User: A small helical binder has to hold on to a protein surface that mixes oily side chains with charged ones, paying for any polar group it strips of water. How does that play out against the FeS cluster biogenesis domain-containing protein from Butyrivibrio?

Target: MHKLKELENNLLNYMFEADFMDKNILVKQAEESVITTLYEEGVITIKFSNLQGDIYPHSVRVPIEMRAFQEESAPIVFMLHVINGYLDELEIFSADGSTINVDNISLDKLEYVIDPEVSCDN

Starting minibinder: DVEKYKELIKYVLENYYDPYDLYYLIRVLVKNEPDDEDVIEILEFVIEQVKEYEDDPRYRNLEDFLESLLKYYEKKLERRKQ

Computed backbone of the complex, before any changes:
């Protein structure tokens, strides 16, 4: 387990650019977290160990999903999981199950999907 | 086998009420199906099935994901003609 590396922090920063309710609570949890990165065929999982900070006050399993569209391959999907008010994991997978090289993910063309329960609909 | 995948999709929809389980299933099916036209058929079927759950926002989000993935495969086939 270790603090967020530059790559993982960069990915989270892109996800937190989406405008969803109370995201600052999750940003704070992430800053104070320790991570373990797991590689399973076609899926990269960044597990958070966060025992501190305010509880995220919404009962939403995945408040924010990010999709990064690639030129020659399927989209890469990023799902931020929250369990019992705390960050649990960032799940990263190719939409077609292909192996991912995280150093080669293009973030030039993004789409955000915000759970309606936490959407800032103003 | 496309027809077996369709039966499995229906089973999951009827017995599991978390769209996250269907996300996982679709990922596995698409990975294991090498024929892009068969993938398109599977995706079109799933899209039709999840529309019956449109009152649930999480299923609407799943539908949007599936339509994006469908467009990716349609563009992939179109590129083969060039």
């Amino acid at each position: 387990m270790h603090k967020l590396k530059e790559l993982e922090n960069n990915l989270l920063n892109y996800m937190f650019e989406a405008d969803f309710m109370d995201k600052n609570i999750l940003v704070k949890q992430a800053e104070e977290s320790v991570i373990t990165t797991l590689y399973e065929e076609g899926v990269i999982t960044i597990k958070f160990s966060n025992l501190q900070g305010d509880i995220y006050p919404h009962s939403v399993r995945v408040p924010i999903e990010m999709r990064a569209f690639q030129e020659e391959s399927a989209p890469i999907v990023f799902m931020l999981h929250v369990i019992n008010g705390y960050l649990d994991e960032l799940e990263i997978f190719s939409a077609d199950g292909s192996t991912i090289n995280v150093d080669n993910i293009s973030l030039d063309k993004l789409e955000y999907v915000i759970d309606p329960e936490v959407s800032c609909d103003n | 086998d496309v027809e077996k995948y369709k039966e499995l999709i229906k089973y999951v929809l009827e017995n599991y009420y978390d769209p996250y389980d269907l996300y996982y299933l679709i990922r596995v099916l698409v990975k294991n199906e090498p024929d892009d036209e068969d993938v398109i058929e599977i995706l079109e079927f799933v899209i039709e099935q999840v529309k019956e759950y449109e009152d649930d926002p999480r299923y609407r989000n799943l539908e949007d994901f599936l339509e994006s993935l469908l467009k990716y495969y349609e563009k992939k086939l179109e590129r083969r003609k060039q």

Advisor: Each mutant is compared with the incumbent, the best design so far. All structures and changes in binding here are computed, and none is measured.

User: What does N61M do, in the binder's fourth helix?

Advisor: The starting design has no reliable pose, so Asn61 has no assignable partner. Predicted binding is essentially unchanged. The pose stays uncertain with methionine, and the replacement is dropped.

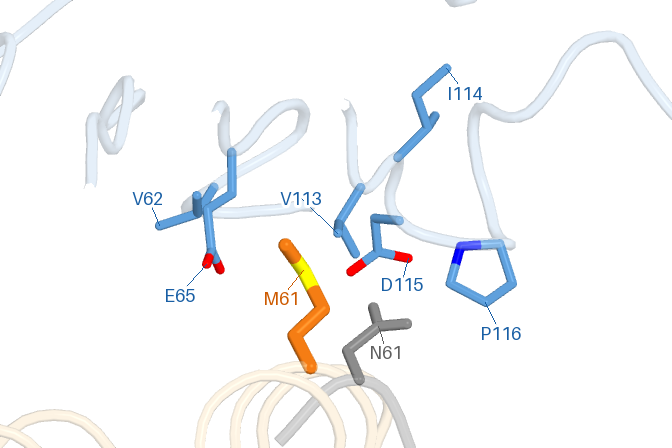
N61M near target Val113, Ile114 and Asp115, with the old side chain gray, the new one orange and target residues blue. Only one of the repeated predictions is pictured each time, with dashes for its possible hydrogen bonds; some don't hold up in repeat predictions, and the text doesn't count them.

User: And F65I/L69E, in the same helix?

Advisor: Neither Phe65 nor Leu69 has dependable contacts yet. This mutant comes out behind in the prediction. It too lacks a settled pose, so contacts offer no explanation.

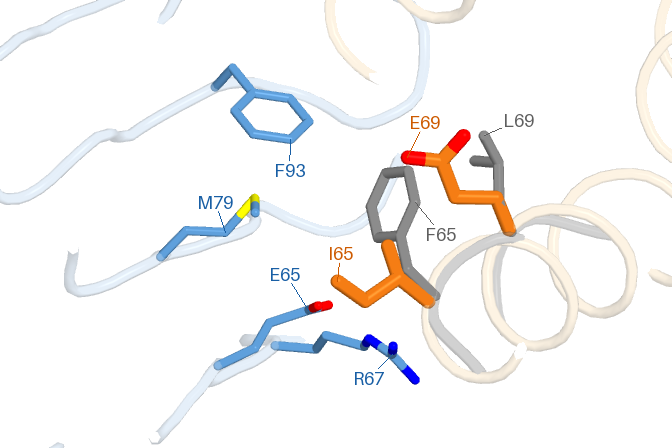
F65I/L69E, with the old binder overlaid on the new pose, near target Glu65, Arg67, Met79 and Phe93.

User: What about Y5A/S68A?

Advisor: Tyr5 in the first helix and Ser68 in the fourth also have no established partners. The prediction is about level. Trimming both leaves the placement unresolved, and the starting design remains the incumbent.

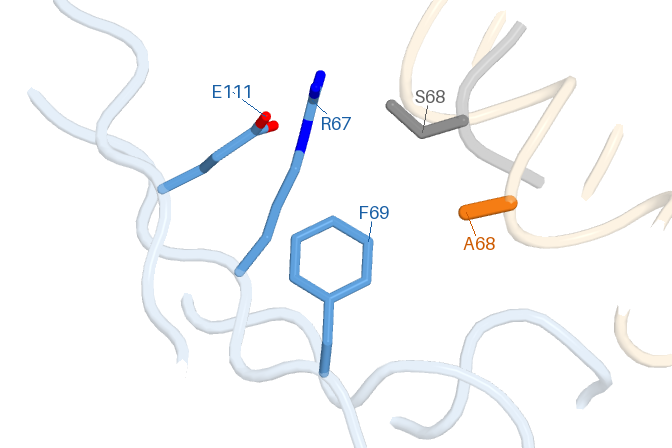
S68A beside target Arg67, Phe69 and Glu111.

User: How does Y59M/D64S fare?

Advisor: Tyr59 and Asp64, both in the fourth helix, have no trustworthy contacts. Predicted binding is far stronger, and this becomes the incumbent. A defined pose appears, with Ser64 hydrogen bonding to target Arg67 and Met59 making no consistent target contact. A small hydroxyl may fit there better than a carboxylate, but the two replacements cannot be credited separately.

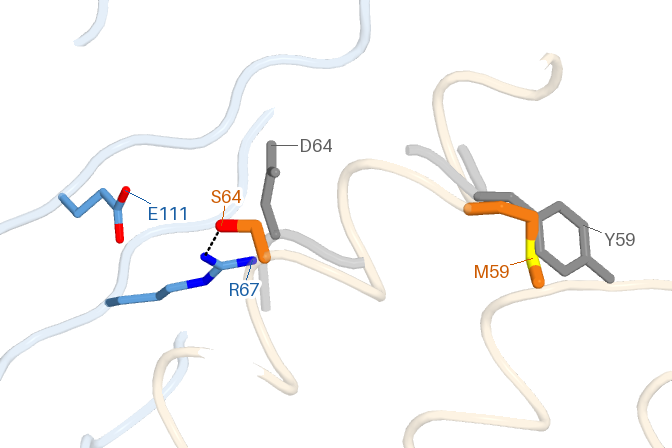
Y59M/D64S with target Arg67 and Glu111.

User: On that background, what does P57G/F65H do?

Advisor: In the fourth helix, Pro57 rests against target Pro116, and Phe65 against target Val77, Phe93 and Ala95. The mutant comes out ahead in the prediction, and both replacements are kept. Gly57 only grazes Pro116, His65 retains just Ala95, and binder Tyr23 gains a hydrogen bond to target Arg67. That bond may help, but with less packing overall, the contacts explain the gain poorly.

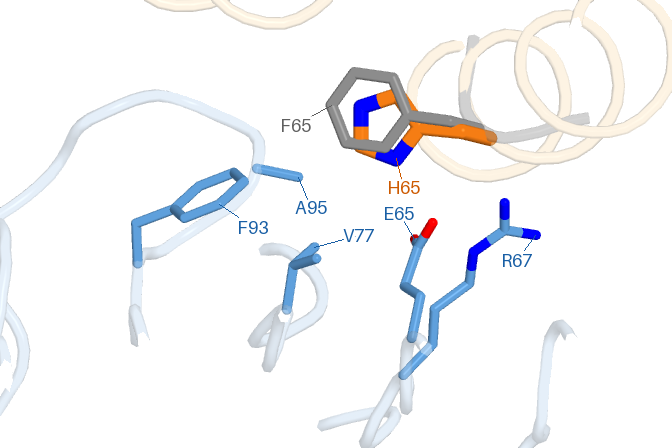
F65H among target Glu65, Arg67, Val77, Phe93 and Ala95.

User: What happens with N61M now?

Advisor: Asn61 now touches target Val113 and has a backbone hydrogen bond with target Arg67. Predicted binding is stronger, giving a new incumbent. Met61 lies along target Val113, Ile114 and Asp115, although binder Tyr23 loses its bond to Arg67 and binder Arg58 its salt bridges to target Asp115 and Glu117. The flexible nonpolar chain probably gains more than those polar contacts supply. Its earlier lack of effect suggests it needs a settled pose to help.

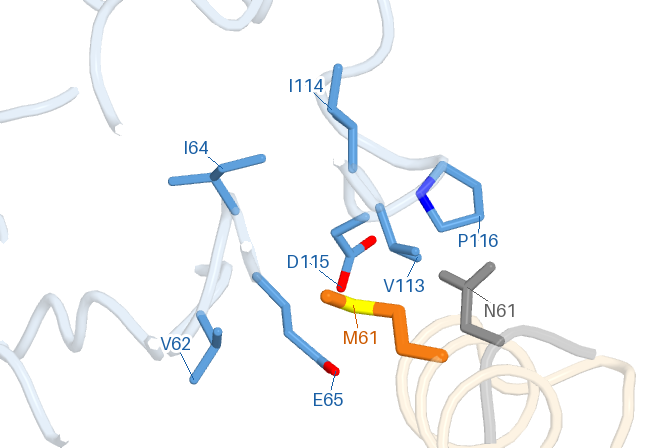
N61M with target Val113, Ile114, Asp115 and Pro116.

User: What about V30L, in the second helix?

Advisor: Val30 sits against target Asp96. The prediction puts this mutant far behind. Leu30 still reaches Asp96, but binder Leu69 loses it, while binder Tyr72 gains a hydrogen bond to the backbone of target Ala74. The longer side chain may push its neighbour off that loop.

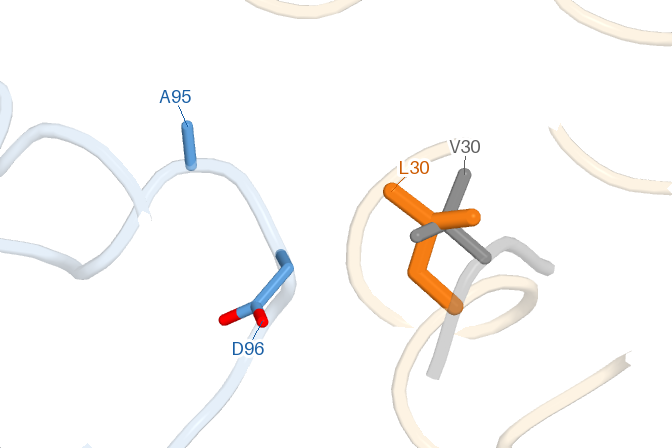
V30L beside target Ala95 and Asp96.

User: And V30L/S68A together?

Advisor: Val30 contacts target Asp96, while Ser68 only brushes target Arg67, Phe69 and Pro75. Predicted binding is much weaker. Ala68 settles against Arg67 and Leu30 keeps Asp96, but binder Leu69 again loses Asp96, and binder Met61 loses target Ile114. V30L alone is similarly costly, so alanine evidently offers no rescue.

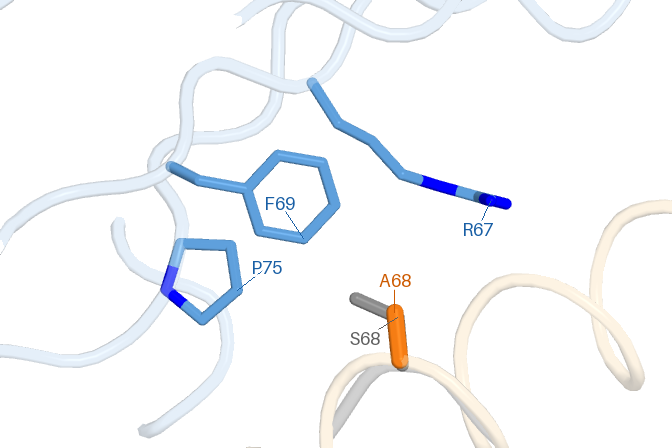
S68A near target Arg67, Phe69 and Pro75.

User: How about S68A/L69V?

Advisor: Ser68 has only those glancing contacts, while Leu69 covers target Ala95 and Asp96. This pair comes out far behind in the prediction. Ala68 meets target Arg67, but Val69 scarcely reaches Ala95. Binder His65 also leaves Ala95, and binder Arg27 leaves target Gly97. New hydrogen bonds from binder Lys31, Ser64 and His65 apparently cannot make up for the packing lost along this loop.

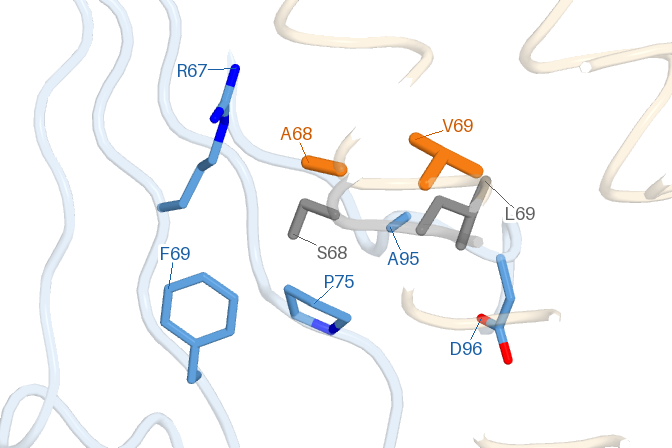
S68A/L69V with target Arg67, Phe69, Pro75, Ala95 and Asp96.

User: What does L69V do alone?

Advisor: It shortens the leucine lying on target Ala95 and Asp96. Predicted binding is again far weaker, so this replacement suffices for a large loss. Val69 hardly touches Ala95, binder Arg27 loses target Gly97, and binder His65 moves from Ala95 to target Glu65 and Val77. Valine seems too short to support the loop.

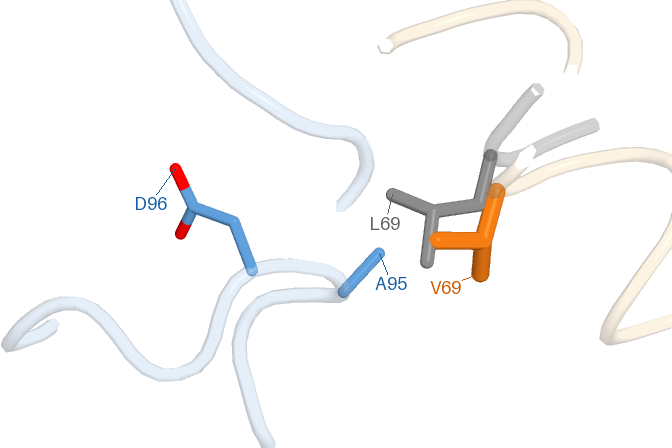
L69V beside target Ala95 and Asp96.

User: What is predicted for R27F/S64E?

Advisor: Arg27, in the second helix, forms a salt bridge with target Glu91 and lies against target Phe93 and Gly97. Ser64 hydrogen bonds to target Arg67. The mutant falls far behind in the prediction, and no reliable pose remains. Phenylalanine cannot form a salt bridge, and glutamate may be too long for serine's place. Either could be responsible.

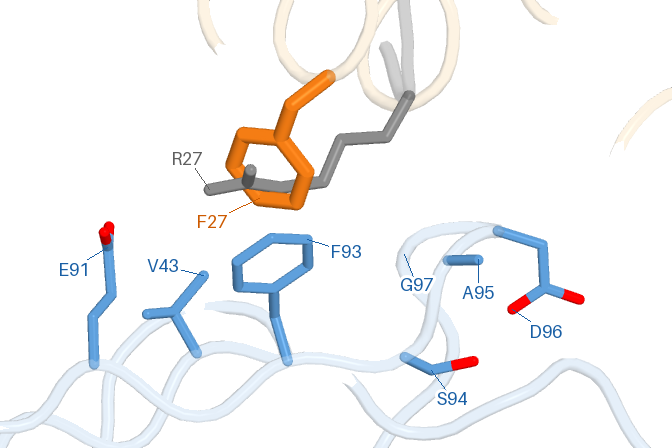
R27F near target Glu91, Phe93, Asp96 and Gly97.

User: And R58A/L69V?

Advisor: Arg58, in the fourth helix, now just skims target Asp115, and Leu69 rests on target Ala95 and Asp96. Predicted binding is weaker, though by less than with L69V alone. Ala58 still skims Asp115, and Val69 brings the same loss of loop packing. Binder Met61 picks up target Ile64, which might soften the loss, but the contacts leave that uncertain.

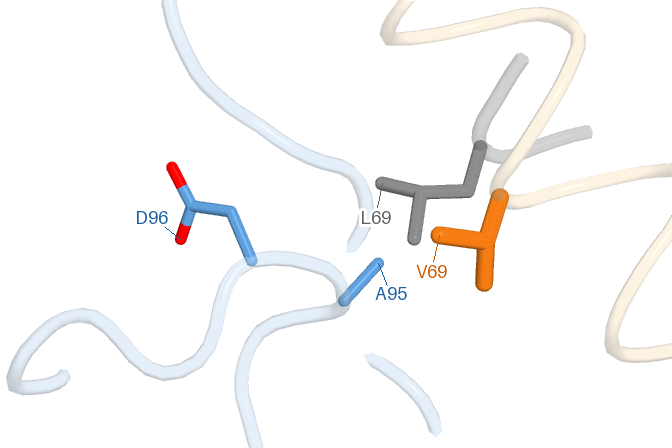
L69V, from the double mutant, with target Ala95 and Asp96.

User: What about L69H?

Advisor: This puts a polar ring where leucine meets target Ala95 and Asp96. It comes out far behind in the prediction. The pose shifts, bringing binder His69 and His65 onto target Phe93. Binder Tyr23 loses its hydrogen bond to target Glu65, and binder Arg27 and Val30 lose target Gly97 and Asp96. Taken with valine, this suggests the site needs leucine's particular reach and shape.

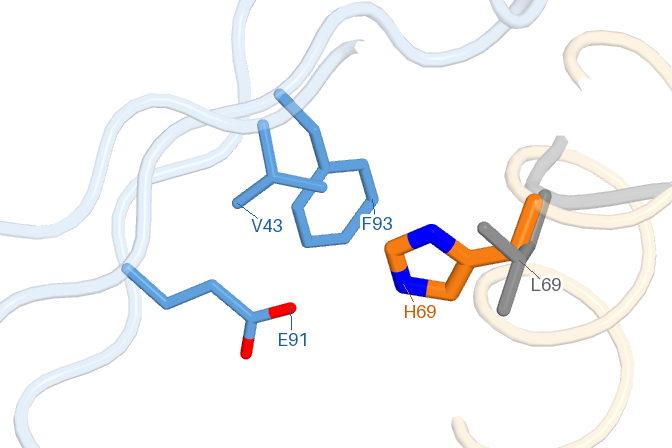
L69H, with the old binder overlaid on the new pose, near target Val43, Glu91 and Phe93.

User: How does Y23I/S64D do?

Advisor: Tyr23, in the second helix, hydrogen bonds to target Glu65 and packs against it and target Met79. Ser64 bonds to target Arg67. Predicted binding is much weaker, and the pose becomes uncertain. Isoleucine lacks tyrosine's hydroxyl and ring. Aspartate might seem a natural partner for arginine, yet no design with an acid at binder position 64 has a settled pose, though other differences always accompany it.

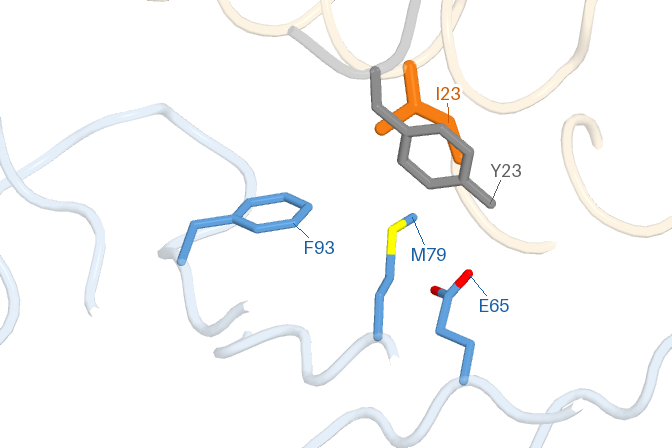
Y23I beside target Glu65, Met79 and Phe93.

User: What about S68Y/Y72I?

Advisor: Ser68 lightly touches target Arg67, Phe69 and Pro75, while Tyr72, further along the fourth helix, lies over target Ser73, Ala74 and Pro75. The prediction places the mutant far behind, without a dependable pose. A bulky Tyr68 may crowd the interface, or Ile72 may cover the loop less well than a flat ring.

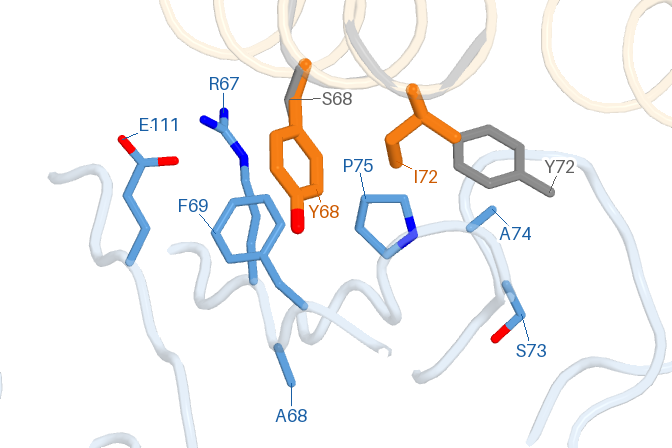
S68Y/Y72I, overlaid on the earlier design's pose, with target Arg67, Phe69, Ser73, Ala74 and Pro75.

User: And Y23L/V30K?

Advisor: Tyr23 engages target Glu65 and Met79, and Val30 touches target Asp96. Predicted binding is far weaker. Leu23 packs against Met79 and target Phe93 but cannot bond to Glu65, and Lys30 touches Asp96 without forming a salt bridge. Binder Lys31 trades target Gly97 for a salt bridge with target Glu41, and binder Met61 loses target Ile114. Both the missing hydroxyl and the extra length at position 30 plausibly contribute.

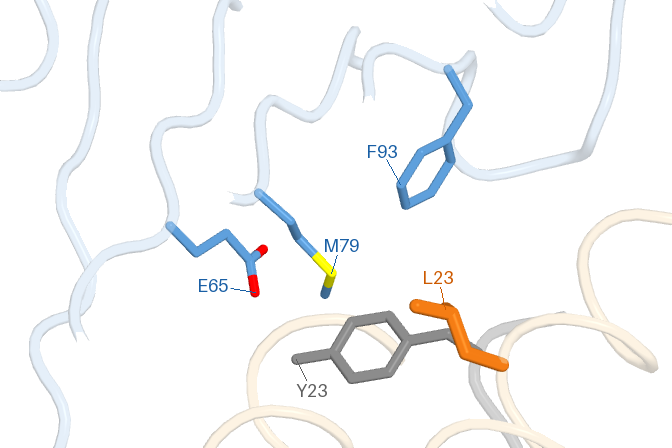
Y23L with target Glu65, Met79 and Phe93.

User: What does Y20F do?

Advisor: Tyr20, in the second helix, nestles against target Arg61, Val62 and Met79 and hydrogen bonds to the backbone of Val62. The mutant comes out far behind in the prediction. Phe20 keeps the packing but cannot make that bond. Binder Arg27 also loses its salt bridge to target Glu91, and binder Met61 its contact with target Ile114. Since only a hydroxyl is removed, that group probably helps position the whole binder.

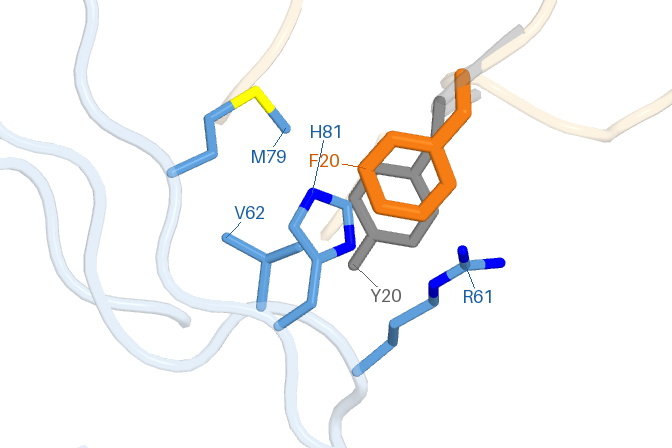
Y20F near target Arg61, Val62, Met79 and His81.

User: Which design is best overall, and what does this target want?

Advisor: The best carries P57G/Y59M/N61M/D64S/F65H. Its predicted binding is far stronger than the starting design's, and its modelled interface is well defined.

Final design: DVEKYKELIKYVLENYYDPYDLYYLIRVLVKNEPDDEDVIEILEFVIEQVKEYEDDGRMRMLESHLESLLKYYEKKLERRKQ

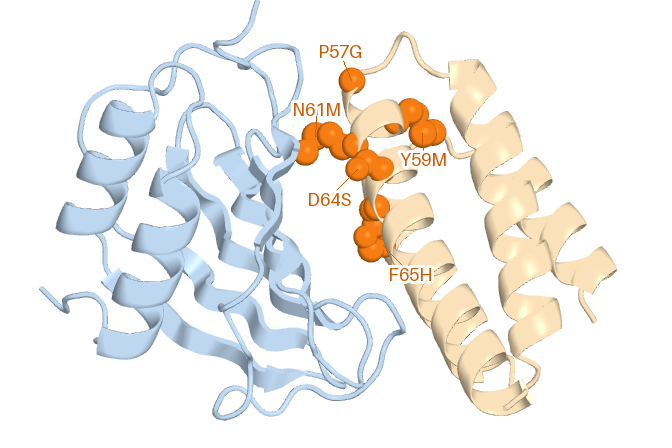
The final complex, with the target pale blue, the binder pale orange and side chains that differ from the start as orange spheres.

The predictions favor two binder helices lying across the target's strands and loops. On the second helix, they favor Tyr20 with its hydroxyl on the backbone of target Val62, and a compact Val30 against target Asp96. Tyr23 bonding to target Glu65 and Arg27 pairing with target Glu91 also look valuable, though neither is replaced alone.

On the fourth helix, they favor a flexible, nonpolar Met61 along target Val113 to Asp115, and Leu69 on target Ala95 and Asp96. Less direct evidence supports a small, neutral Ser64 beside target Arg67, His65 on Ala95, and an aromatic Tyr72 over target Ser73 to Pro75. Binder Lys31, Arg60 and Tyr73 add contacts but are untested.

The predictions argue against removing the hydroxyl at binder position 20, lengthening position 30, putting valine or histidine at 69 and, more tentatively, placing an acid at 64. New polar contacts elsewhere do not make up for lost packing on the target loop from Ala95 to Gly97.